# Editing an antibody against dynein light chain Tctex-type

The target is dynein light chain Tctex-type: MDDSREESQFIVDDVSKTIKEAIETTIGGNAYQHDKVNNWTGQVVENCLTVLTKEQKPYKYIVTAMIMQKNGAGLHTASSCYWNNDTDGSCTVRWENKTMYCIVSVFGLAV

The starting antibody Fv, numbered sequentially along each chain, is: VH: EVQLVQSGAEVKKPGESLKISCKGSGYTITKYWMHWVRQAPGQRLEWMGSIYLYYGRLAYNQKFKDRFVFSLDTSVSTAYLQISSLKAEDTAVYYCARERGLFLDYWGQGTTVTVSS VL: DIQMTQSPSSVSASVGDRVTITCSASQGINFFLNWYQQKPGKAPKLLIYHIFILQSGVPSRFSGSGSGTDFTLTISSLQPEDFATYYCQYFGLHPTTFGGGTKLEIK

In silico complex, binder last:
């Protein structure tokens, strides 16, 4: 059943699916490779942006991607947004395999 | 297992209409774009357009925005392509295909349409 | 719109040969380039997406490469079942387009 309000919203489950597919299709099945991670982070970001933009919802998007080798080092990140809680949203996916983490955040600001 | 099953072959005369079905199974069809691609005999694949099955949002190749209508019935997990005022040049195999991450990973078997006088 | 040009239009080769098929875009398309295999009377089958990533179940003798506007599909050791037509596809924000196809024939 179509819902025109949902058609125009930031829907976390849909964005999460987009992020997961971008990660899996770009780096799934690979171990960490120092020479390739620059390209992989760029591809994940551009994949996410292109899929989100194709939906033609009234949003500006910010996408960040981090790939970190599993080597015992710790990573802590934080973000904070001053925005409209009723219309704006974000989604972070934390993905991992045996050798690396991939952390992707999407922020959508309604326009 | 993801499957796309299309309706059977059609033989039509110019001026008639037809409606091709594409039934999806093995996945949640309302979370994916469905694309229509045609292939005239001996010719390349030609993208016709797509529909997002949750909202019914459409994107047409400009060449096909006349006489070609995409629609869906989510209650039976089926997308439709309707062609009106058939012409001989519409003779082709018509495929539906599912989009995953900007590539078409599953295709229907194709529906052969022959338009002859 | 983005035009995709494939070459050669056909190629004859023997089992075991290395075969290379090229695809050129009318403008830069980033990584939004896919390859499909189509056998006579069958629907296309996805082989490679986003230049070089093999779809599940595709043999490792298939590989893709390229960047910008110029892309290549390579079959490292041709097998009898590889007799088919191969299509490249642009699939990004602009309307999706396919190349003209390359028919691979066995000598």
């Amino acid at each position: 059943m179509d819902d025109s309000r949902e058609e125009s919203q930031f829907i976390v489950d849909d964005v999460s699916k987009t992020i997961k597919e971008a990660i899996e299709t770009t780096i799934g099945g690979n171990a960490y490779q120092h020479d390739k991670v620059n390209n992989w982070t760029g591809q994940v970001v551009e994949n996410c942006l292109t899929v989100l933009t194709k939906e033609q919802k009234p949003y500006k998007y910010i996408v960040t991607a981090m790939i970190m080798q599993k080597n015992g080092a710790g990573l802590h990140t934080a973000s904070s947004c001053y925005w409209n809680n009723d219309t704006d949203g974000s989604c972070t996916v934390r993905w991992e395999n045996k050798t690396m983490y991939c952390i992707v955040s999407v922020f959508g600001l309604a326009v | 297992e993801v499957q796309l099953v299309q309706s059977g072959a059609e033989v039509k005369k110019p001026g008639e209409s037809l409606k091709i079905s594409c039934k999806g199974s093995g996945y949640t069809i309302t979370k994916y774009w469905m694309h229509w691609v045609r292939q005239a005999p001996g010719q390349r694949l030609e993208w016709m357009g797509s529909i997002y099955l949750y909202y019914g949002r459409l994107a047409y190749n400009q060449k096909f925005k006349d006489r070609f209508v995409f629609s869906l019935d989510t209650s039976v997990s089926t997308a439709y392509l309707q062609i009106s005022s058939l012409k001989a040049e519409d003779t082709a195999v018509y495929y539906c295909a599912r989009e995953r991450g900007l590539f078409l990973d599953y295709w229907g078997q194709g529906t052969t349409v022959t338009v002859s006088s | 719109d983005i035009q995709m040009t494939q070459s050669p239009s056909s190629v004859s080769a023997s089992v075991g040969d290395r075969v290379t098929i090229t695809c050129s875009a009318s403008q830069g398309i980033n990584f939004f380039l896919n390859w499909y295999q189509q056998k006579p009377g069958k629907a296309p089958k996805l082989l490679i997406y986003h230049i070089f990533i093999l779809q599940s179940g595709v043999p490792s003798r298939f590989s893709g490469s390229g960047s910008g506007t110029d892309f290549t599909l390579t079959i490292s050791s041709l097998q009898p079942e590889d007799f088919a037509t191969y299509y490249c596809q642009y699939f990004g924000l602009h309307p999706t387009t396919f190349g003209g196809g390359t028919k691979l024939e066995i000598k």

All structures and binding effects here come from computation, not experiment.

## Light-chain Ile53 to Tyr

Problem: If I introduce light-chain Ile53 to Tyr, does predicted binding go down?

Solution: Yes, sharply. Ile53, in CDR-L2, only grazes target Thr25 and Thr26, and the variant has no reliable pose. The larger ring may not fit here.

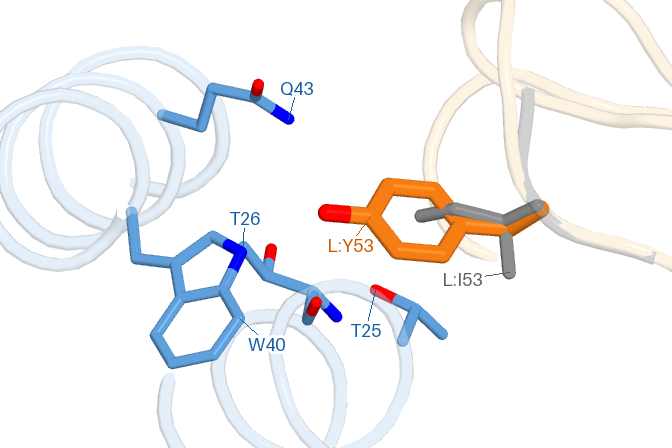
Light-chain Ile53 to Tyr, overlaid on the baseline pose near target Thr25 and Thr26, with the old side chain gray, the new orange and target residues blue. These views use one predicted model apiece and draw its polar contacts as dashes; a bond that most other predictions lack is treated as absent in the text.

## Heavy-chain Tyr54 to Lys

Problem: What does heavy-chain Tyr54 to Lys do to predicted affinity?

Solution: It raises it greatly. In CDR-H2, a hydrogen bond to target Glu6 gives way to salt bridges with Glu6 and Asp14. A flexible, positive side chain apparently suits this acidic patch. This variant becomes the baseline.

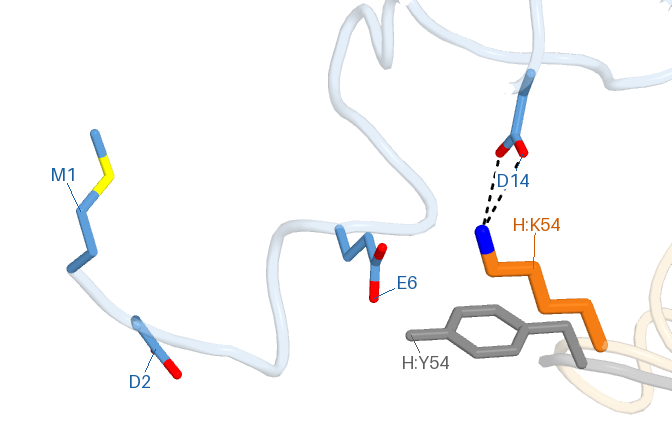
Heavy-chain Tyr54 to Lys, with target Glu6 and Asp14.

## Heavy-chain Tyr32 to Arg

Problem: Does heavy-chain Tyr32 to Arg compromise predicted recognition?

Solution: Yes, severely. Tyr32, in CDR-H1, rests against target Lys17, while the variant finds no dependable placement. Arginine probably brings an unwelcome positive charge beside that lysine.

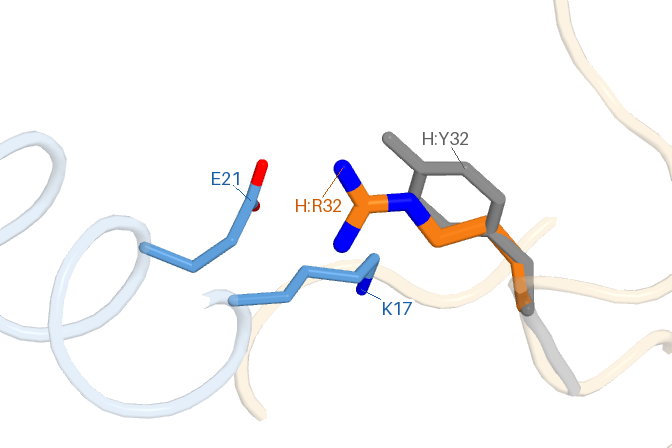
Heavy-chain Tyr32 to Arg, overlaid near target Lys17 and Glu21.

## Light-chain Phe32 to Asp and Ile53 to Thr

Problem: Is the variant with light-chain Phe32 to Asp and Ile53 to Thr predicted to bind more or less avidly than the baseline?

Solution: Far less avidly. Phe32, in CDR-L1, lies against target Thr50, whereas Asp32 puts a negative charge near target Glu46. Thr53, like isoleucine, makes only glancing contact. Repulsion is a plausible cause, but the edits are not separated.

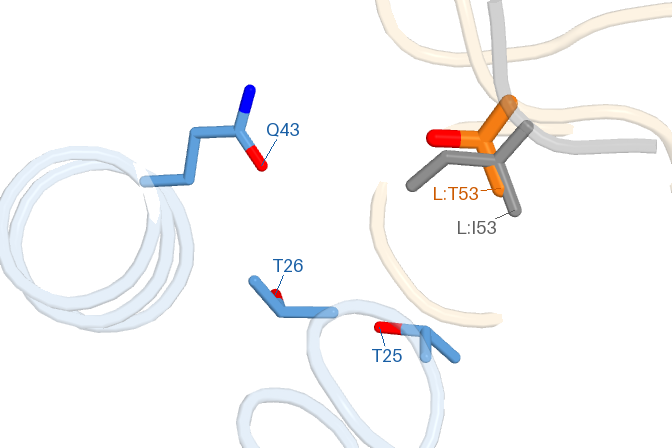
Light-chain Ile53 to Thr, with target Thr25, Thr26 and Gln43.

## Light-chain Tyr49 to Ala

Problem: Good or bad for predicted binding: light-chain Tyr49 to Ala?

Solution: Neither. This framework tyrosine touches target Thr25 and hydrogen-bonds to its backbone. Alanine keeps neither contact, so they seem dispensable. The baseline retains Tyr49.

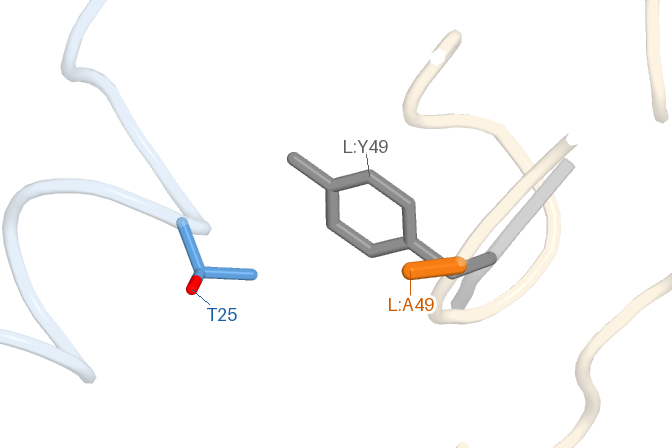
Light-chain Tyr49 to Ala, with target Thr25.

## Heavy-chain Arg100 to Pro

Problem: If I introduce heavy-chain Arg100 to Pro, does modelled binding go down?

Solution: Yes, steeply. Arg100, in CDR-H3, lies along target Glu21 and forms a salt bridge with it. The variant's pose is uncertain. Proline lacks both reach and charge, and may distort the loop.

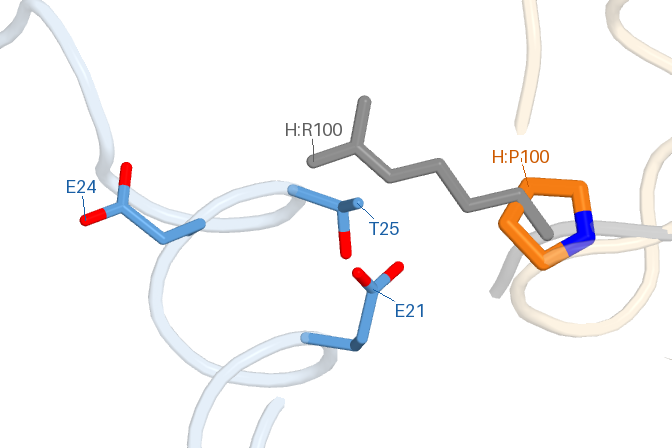
Heavy-chain Arg100 to Pro, overlaid near target Glu21.

## Heavy-chain Tyr55 to Thr and Arg57 to Tyr

Problem: What do heavy-chain Tyr55 to Thr and Arg57 to Tyr do to predicted affinity?

Solution: They lower it greatly, leaving no reliable pose. In the baseline's CDR-H2, Tyr55 covers target Glu6 and Glu7, while Arg57 pairs with Glu7's charge and hydrogen-bonds to the backbone of Glu7 and Glu55. Either loss could be responsible.

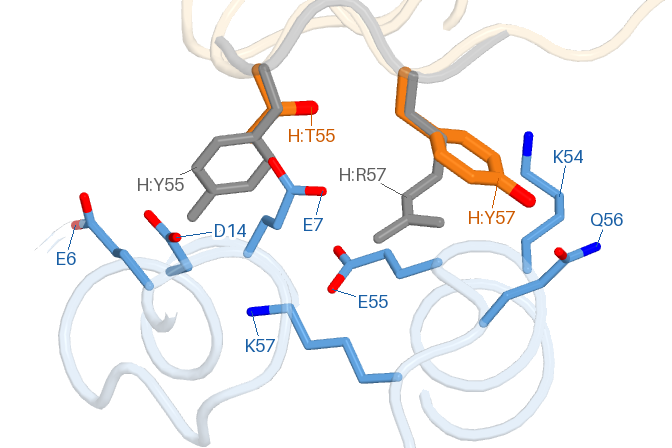
Heavy-chain Tyr55 to Thr and Arg57 to Tyr, overlaid near target Glu6, Glu7 and Glu55.

## Heavy-chain Arg100 to Asn

Problem: Does heavy-chain Arg100 to Asn compromise predicted recognition?

Solution: Yes, badly, and no trustworthy pose emerges. Short, polar asparagine probably replaces neither arginine's packing against target Glu21 nor its salt bridge.

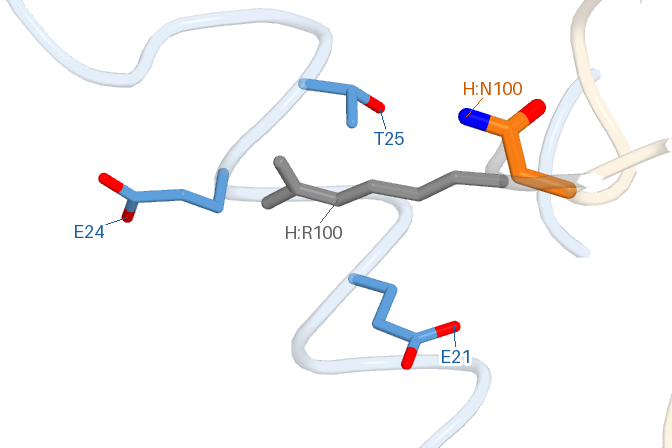
Heavy-chain Arg100 to Asn, with target Glu21.

## Heavy-chain Arg57 to Met

Problem: Is the heavy-chain Arg57 to Met variant expected to bind more or less avidly than the baseline?

Solution: Much less avidly, with no settled placement. Methionine is long but cannot form the salt bridge to target Glu7 or donate hydrogen bonds to the target backbone. Arginine's polar tip appears to matter.

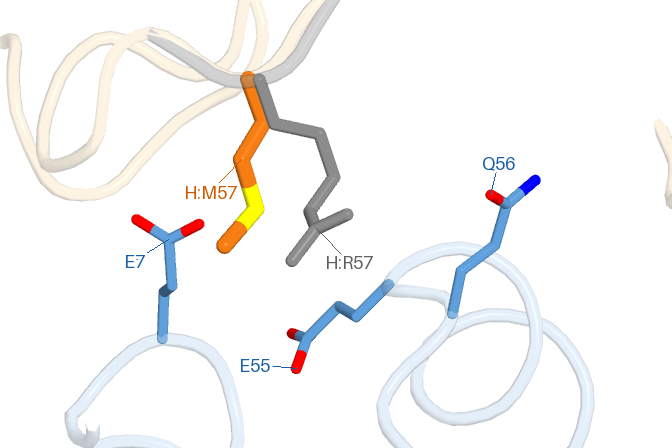
Heavy-chain Arg57 to Met, overlaid near target Glu7, Glu55 and Gln56.

## Heavy-chain Arg100 to Leu and light-chain Asn30 to Arg

Problem: Good or bad for predicted binding: heavy-chain Arg100 to Leu with light-chain Asn30 to Arg?

Solution: Good. Leu100 gives up the salt bridge to target Glu21 but still packs there. In CDR-L1, Asn30 only brushes target Glu46, whereas Arg30 lies against it and forms a salt bridge. Elsewhere, heavy-chain Arg57 loses its bridge to target Glu7. Neither edit can be credited alone, and both enter the baseline.

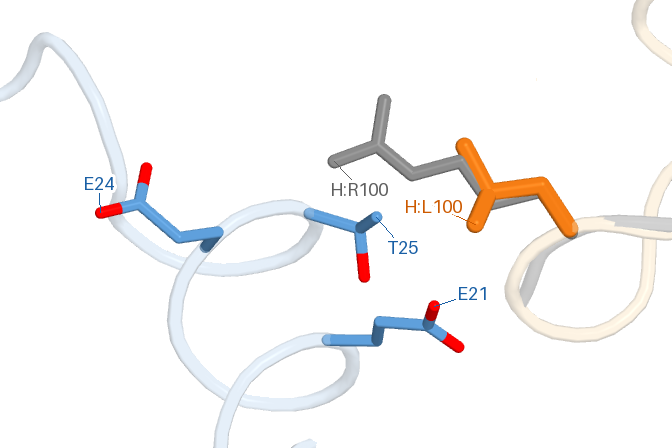
Heavy-chain Arg100 to Leu, with target Glu21 and Thr25.

## Heavy-chain Phe103 to Pro

Problem: If I introduce heavy-chain Phe103 to Pro, does predicted binding go down?

Solution: Yes, a long way. Phe103, in CDR-H3, leans on target Thr25, and the variant cannot be placed reliably. Losing the ring or bending the loop could explain this.

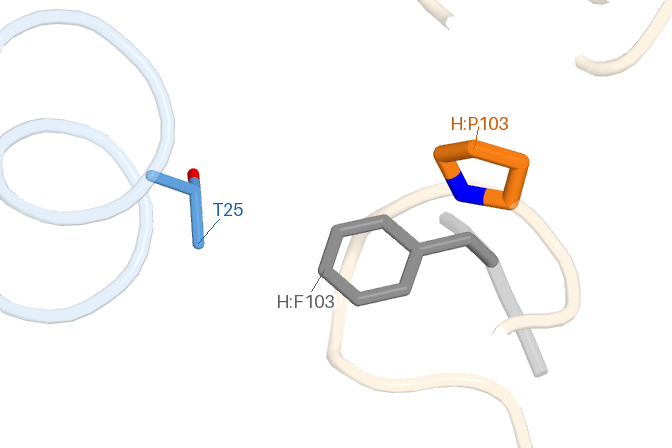
Heavy-chain Phe103 to Pro, with target Thr25.

## Heavy-chain Tyr55 to Ile and Leu102 to Arg

Problem: What do heavy-chain Tyr55 to Ile and Leu102 to Arg do to modelled affinity?

Solution: They lower it sharply, and the pose becomes uncertain. Isoleucine lacks Tyr55's ring, which covers target Glu6 and Glu7, and its hydrogen bond to Asp14. Arginine puts a charge where Leu102, in CDR-H3, nestles against uncharged target Asn47, Thr50 and Val51. Either change may hurt.

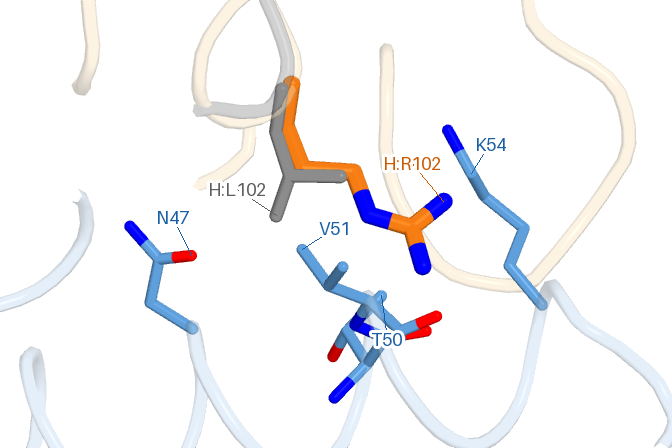
Heavy-chain Leu102 to Arg, overlaid near target Asn47, Thr50 and Val51.

## Heavy-chain Leu100 to Asn

Problem: Does heavy-chain Leu100 to Asn compromise predicted recognition?

Solution: Yes, severely, again without a dependable pose. Arginine and leucine both pack against target Glu21, while asparagine and proline fare poorly. This suggests that the position needs enough hydrocarbon surface more than it needs charge.

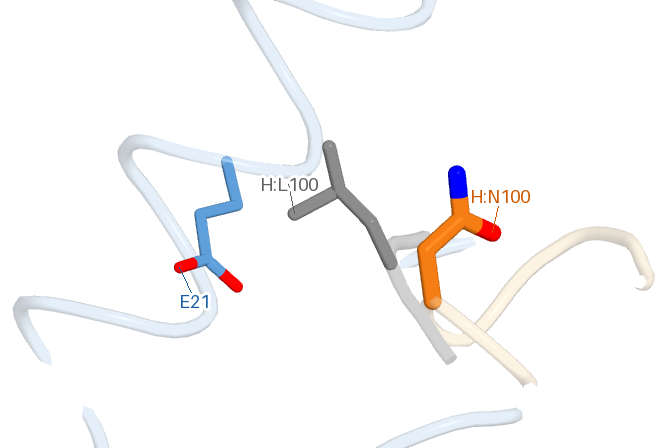
Heavy-chain Leu100 to Asn, with target Glu21.

## Light-chain Phe91 to Asp

Problem: Is the light-chain Phe91 to Asp variant predicted to bind more or less avidly than the baseline?

Solution: More avidly. Phe91, in CDR-L3, scarcely reaches target Lys54. Asp91 forms a salt bridge with it, and the backbone of light-chain Gly92 adds a hydrogen bond. Matching the lysine's charge likely explains the gain. Asp91 joins the baseline.

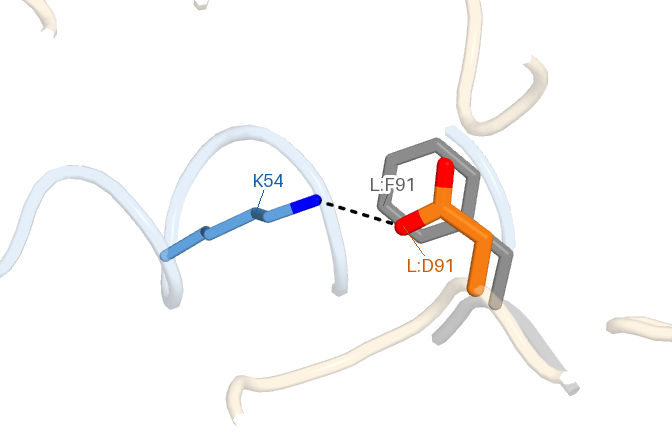
Light-chain Phe91 to Asp, with target Lys54.

## Light-chain Phe32 to Leu

Problem: Good or bad for predicted binding: light-chain Phe32 to Leu?

Solution: Neither. Leucine makes less contact with target Thr50, and light-chain Leu93 loses its packing there too. Light-chain Arg30 gains a hydrogen bond to that threonine, perhaps compensating. Phe32 stays.

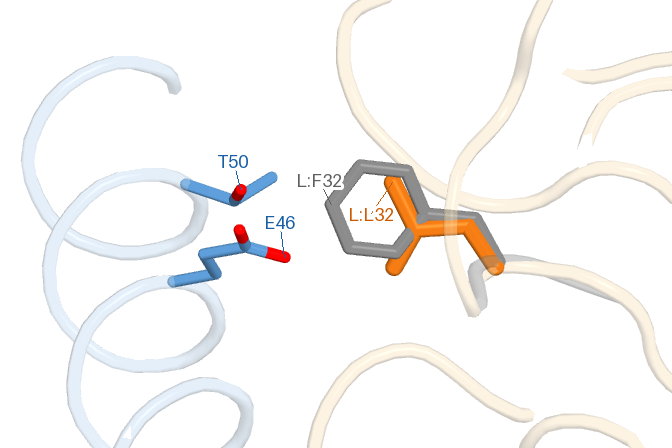
Light-chain Phe32 to Leu, with target Glu46 and Thr50.

## Heavy-chain Gly101 to Gln

Problem: If I introduce heavy-chain Gly101 to Gln, does predicted binding go down?

Solution: No, it goes up. Gly101, in CDR-H3, merely skims target Asn47. Glutamine hydrogen-bonds to the backbone of target Thr18 and settles against Glu21, Ala22 and Thr25, apparently filling unused space along the helix. This variant becomes the baseline.

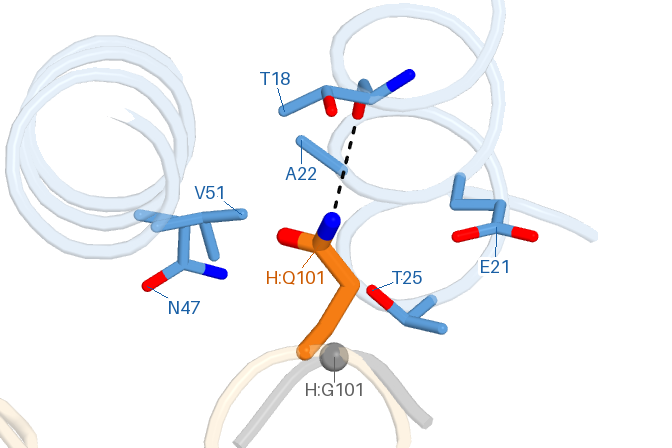
Heavy-chain Gly101 to Gln, with target Thr18, Glu21, Ala22 and Thr25.

## Heavy-chain Arg57 to Gly and light-chain Phe32 to Tyr

Problem: What do heavy-chain Arg57 to Gly and light-chain Phe32 to Tyr do to predicted affinity?

Solution: They lower it. Tyr32 adds hydrogen bonds to target Thr50 and the Glu46 backbone. Gly57, however, loses arginine's hold on target Glu7, Glu55 and Gln56, and heavy-chain Tyr55 lets go of Glu6 and its hydrogen bond to Lys57. The methionine result makes losing arginine the likelier cause, though neither edit is tested alone.

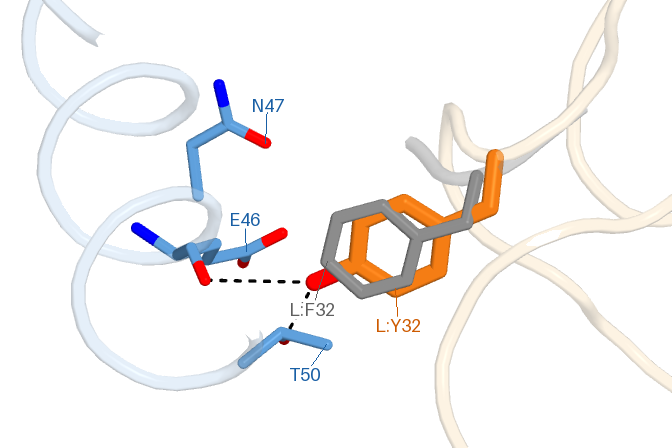
Light-chain Phe32 to Tyr, with target Glu46 and Thr50.

## Light-chain His94 to Tyr

Problem: Does light-chain His94 to Tyr compromise predicted recognition?

Solution: Yes, it does. Both rings sit against target Lys54 from CDR-L3, so the contacts do not explain the decline. His94 stays.

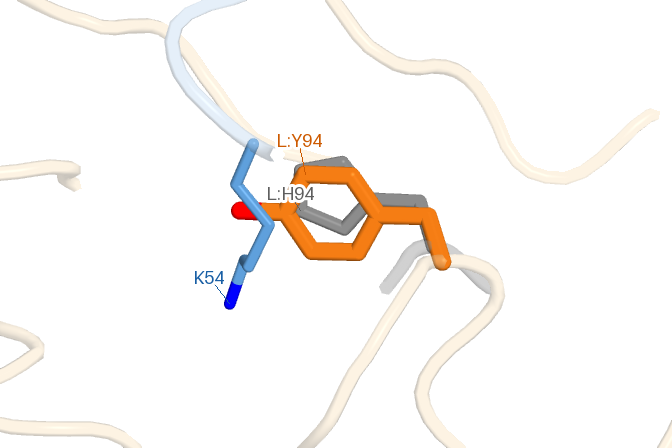
Light-chain His94 to Tyr, with target Lys54.

## What this target wants

The best design carries heavy-chain Lys54, Leu100 and Gln101 with light-chain Arg30 and Asp91. It is predicted to bind far better than the start, with a confidently modelled interface.

Its sequence is: VH: EVQLVQSGAEVKKPGESLKISCKGSGYTITKYWMHWVRQAPGQRLEWMGSIYLKYGRLAYNQKFKDRFVFSLDTSVSTAYLQISSLKAEDTAVYYCARELQLFLDYWGQGTTVTVSS VL: DIQMTQSPSSVSASVGDRVTITCSASQGIRFFLNWYQQKPGKAPKLLIYHIFILQSGVPSRFSGSGSGTDFTLTISSLQPEDFATYYCQYDGLHPTTFGGGTKLEIK

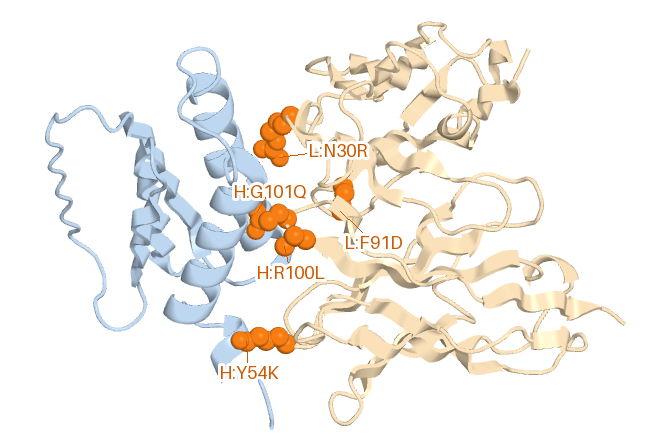
The final complex, with the target pale blue, the binder pale orange and changed side chains as orange spheres.

The predictions favor matching charges locally. Heavy-chain Lys54 and Arg57 meet target Asp14 and Glu7, and light-chain Arg30 meets Glu46, although Arg30's benefit is not isolated. Target Lys54 takes acidic partners in heavy-chain Glu99 and light-chain Asp91.

They also favor close packing along the target's helices: heavy-chain Tyr32 against Lys17, and heavy-chain Leu100, Gln101 and Phe103 across the stretch from Thr18 to Thr25. Heavy-chain Tyr55 and Leu102 look worth keeping, though they change only in paired edits. There is more freedom in the light chain, where position 49 tolerates alanine and position 32 tolerates leucine.

The predictions argue against like charges near target Lys17 and probably Glu46, proline at heavy-chain 100 or 103, asparagine at heavy-chain 100, replacing heavy-chain Arg57, and tyrosine at light-chain 53 or 94.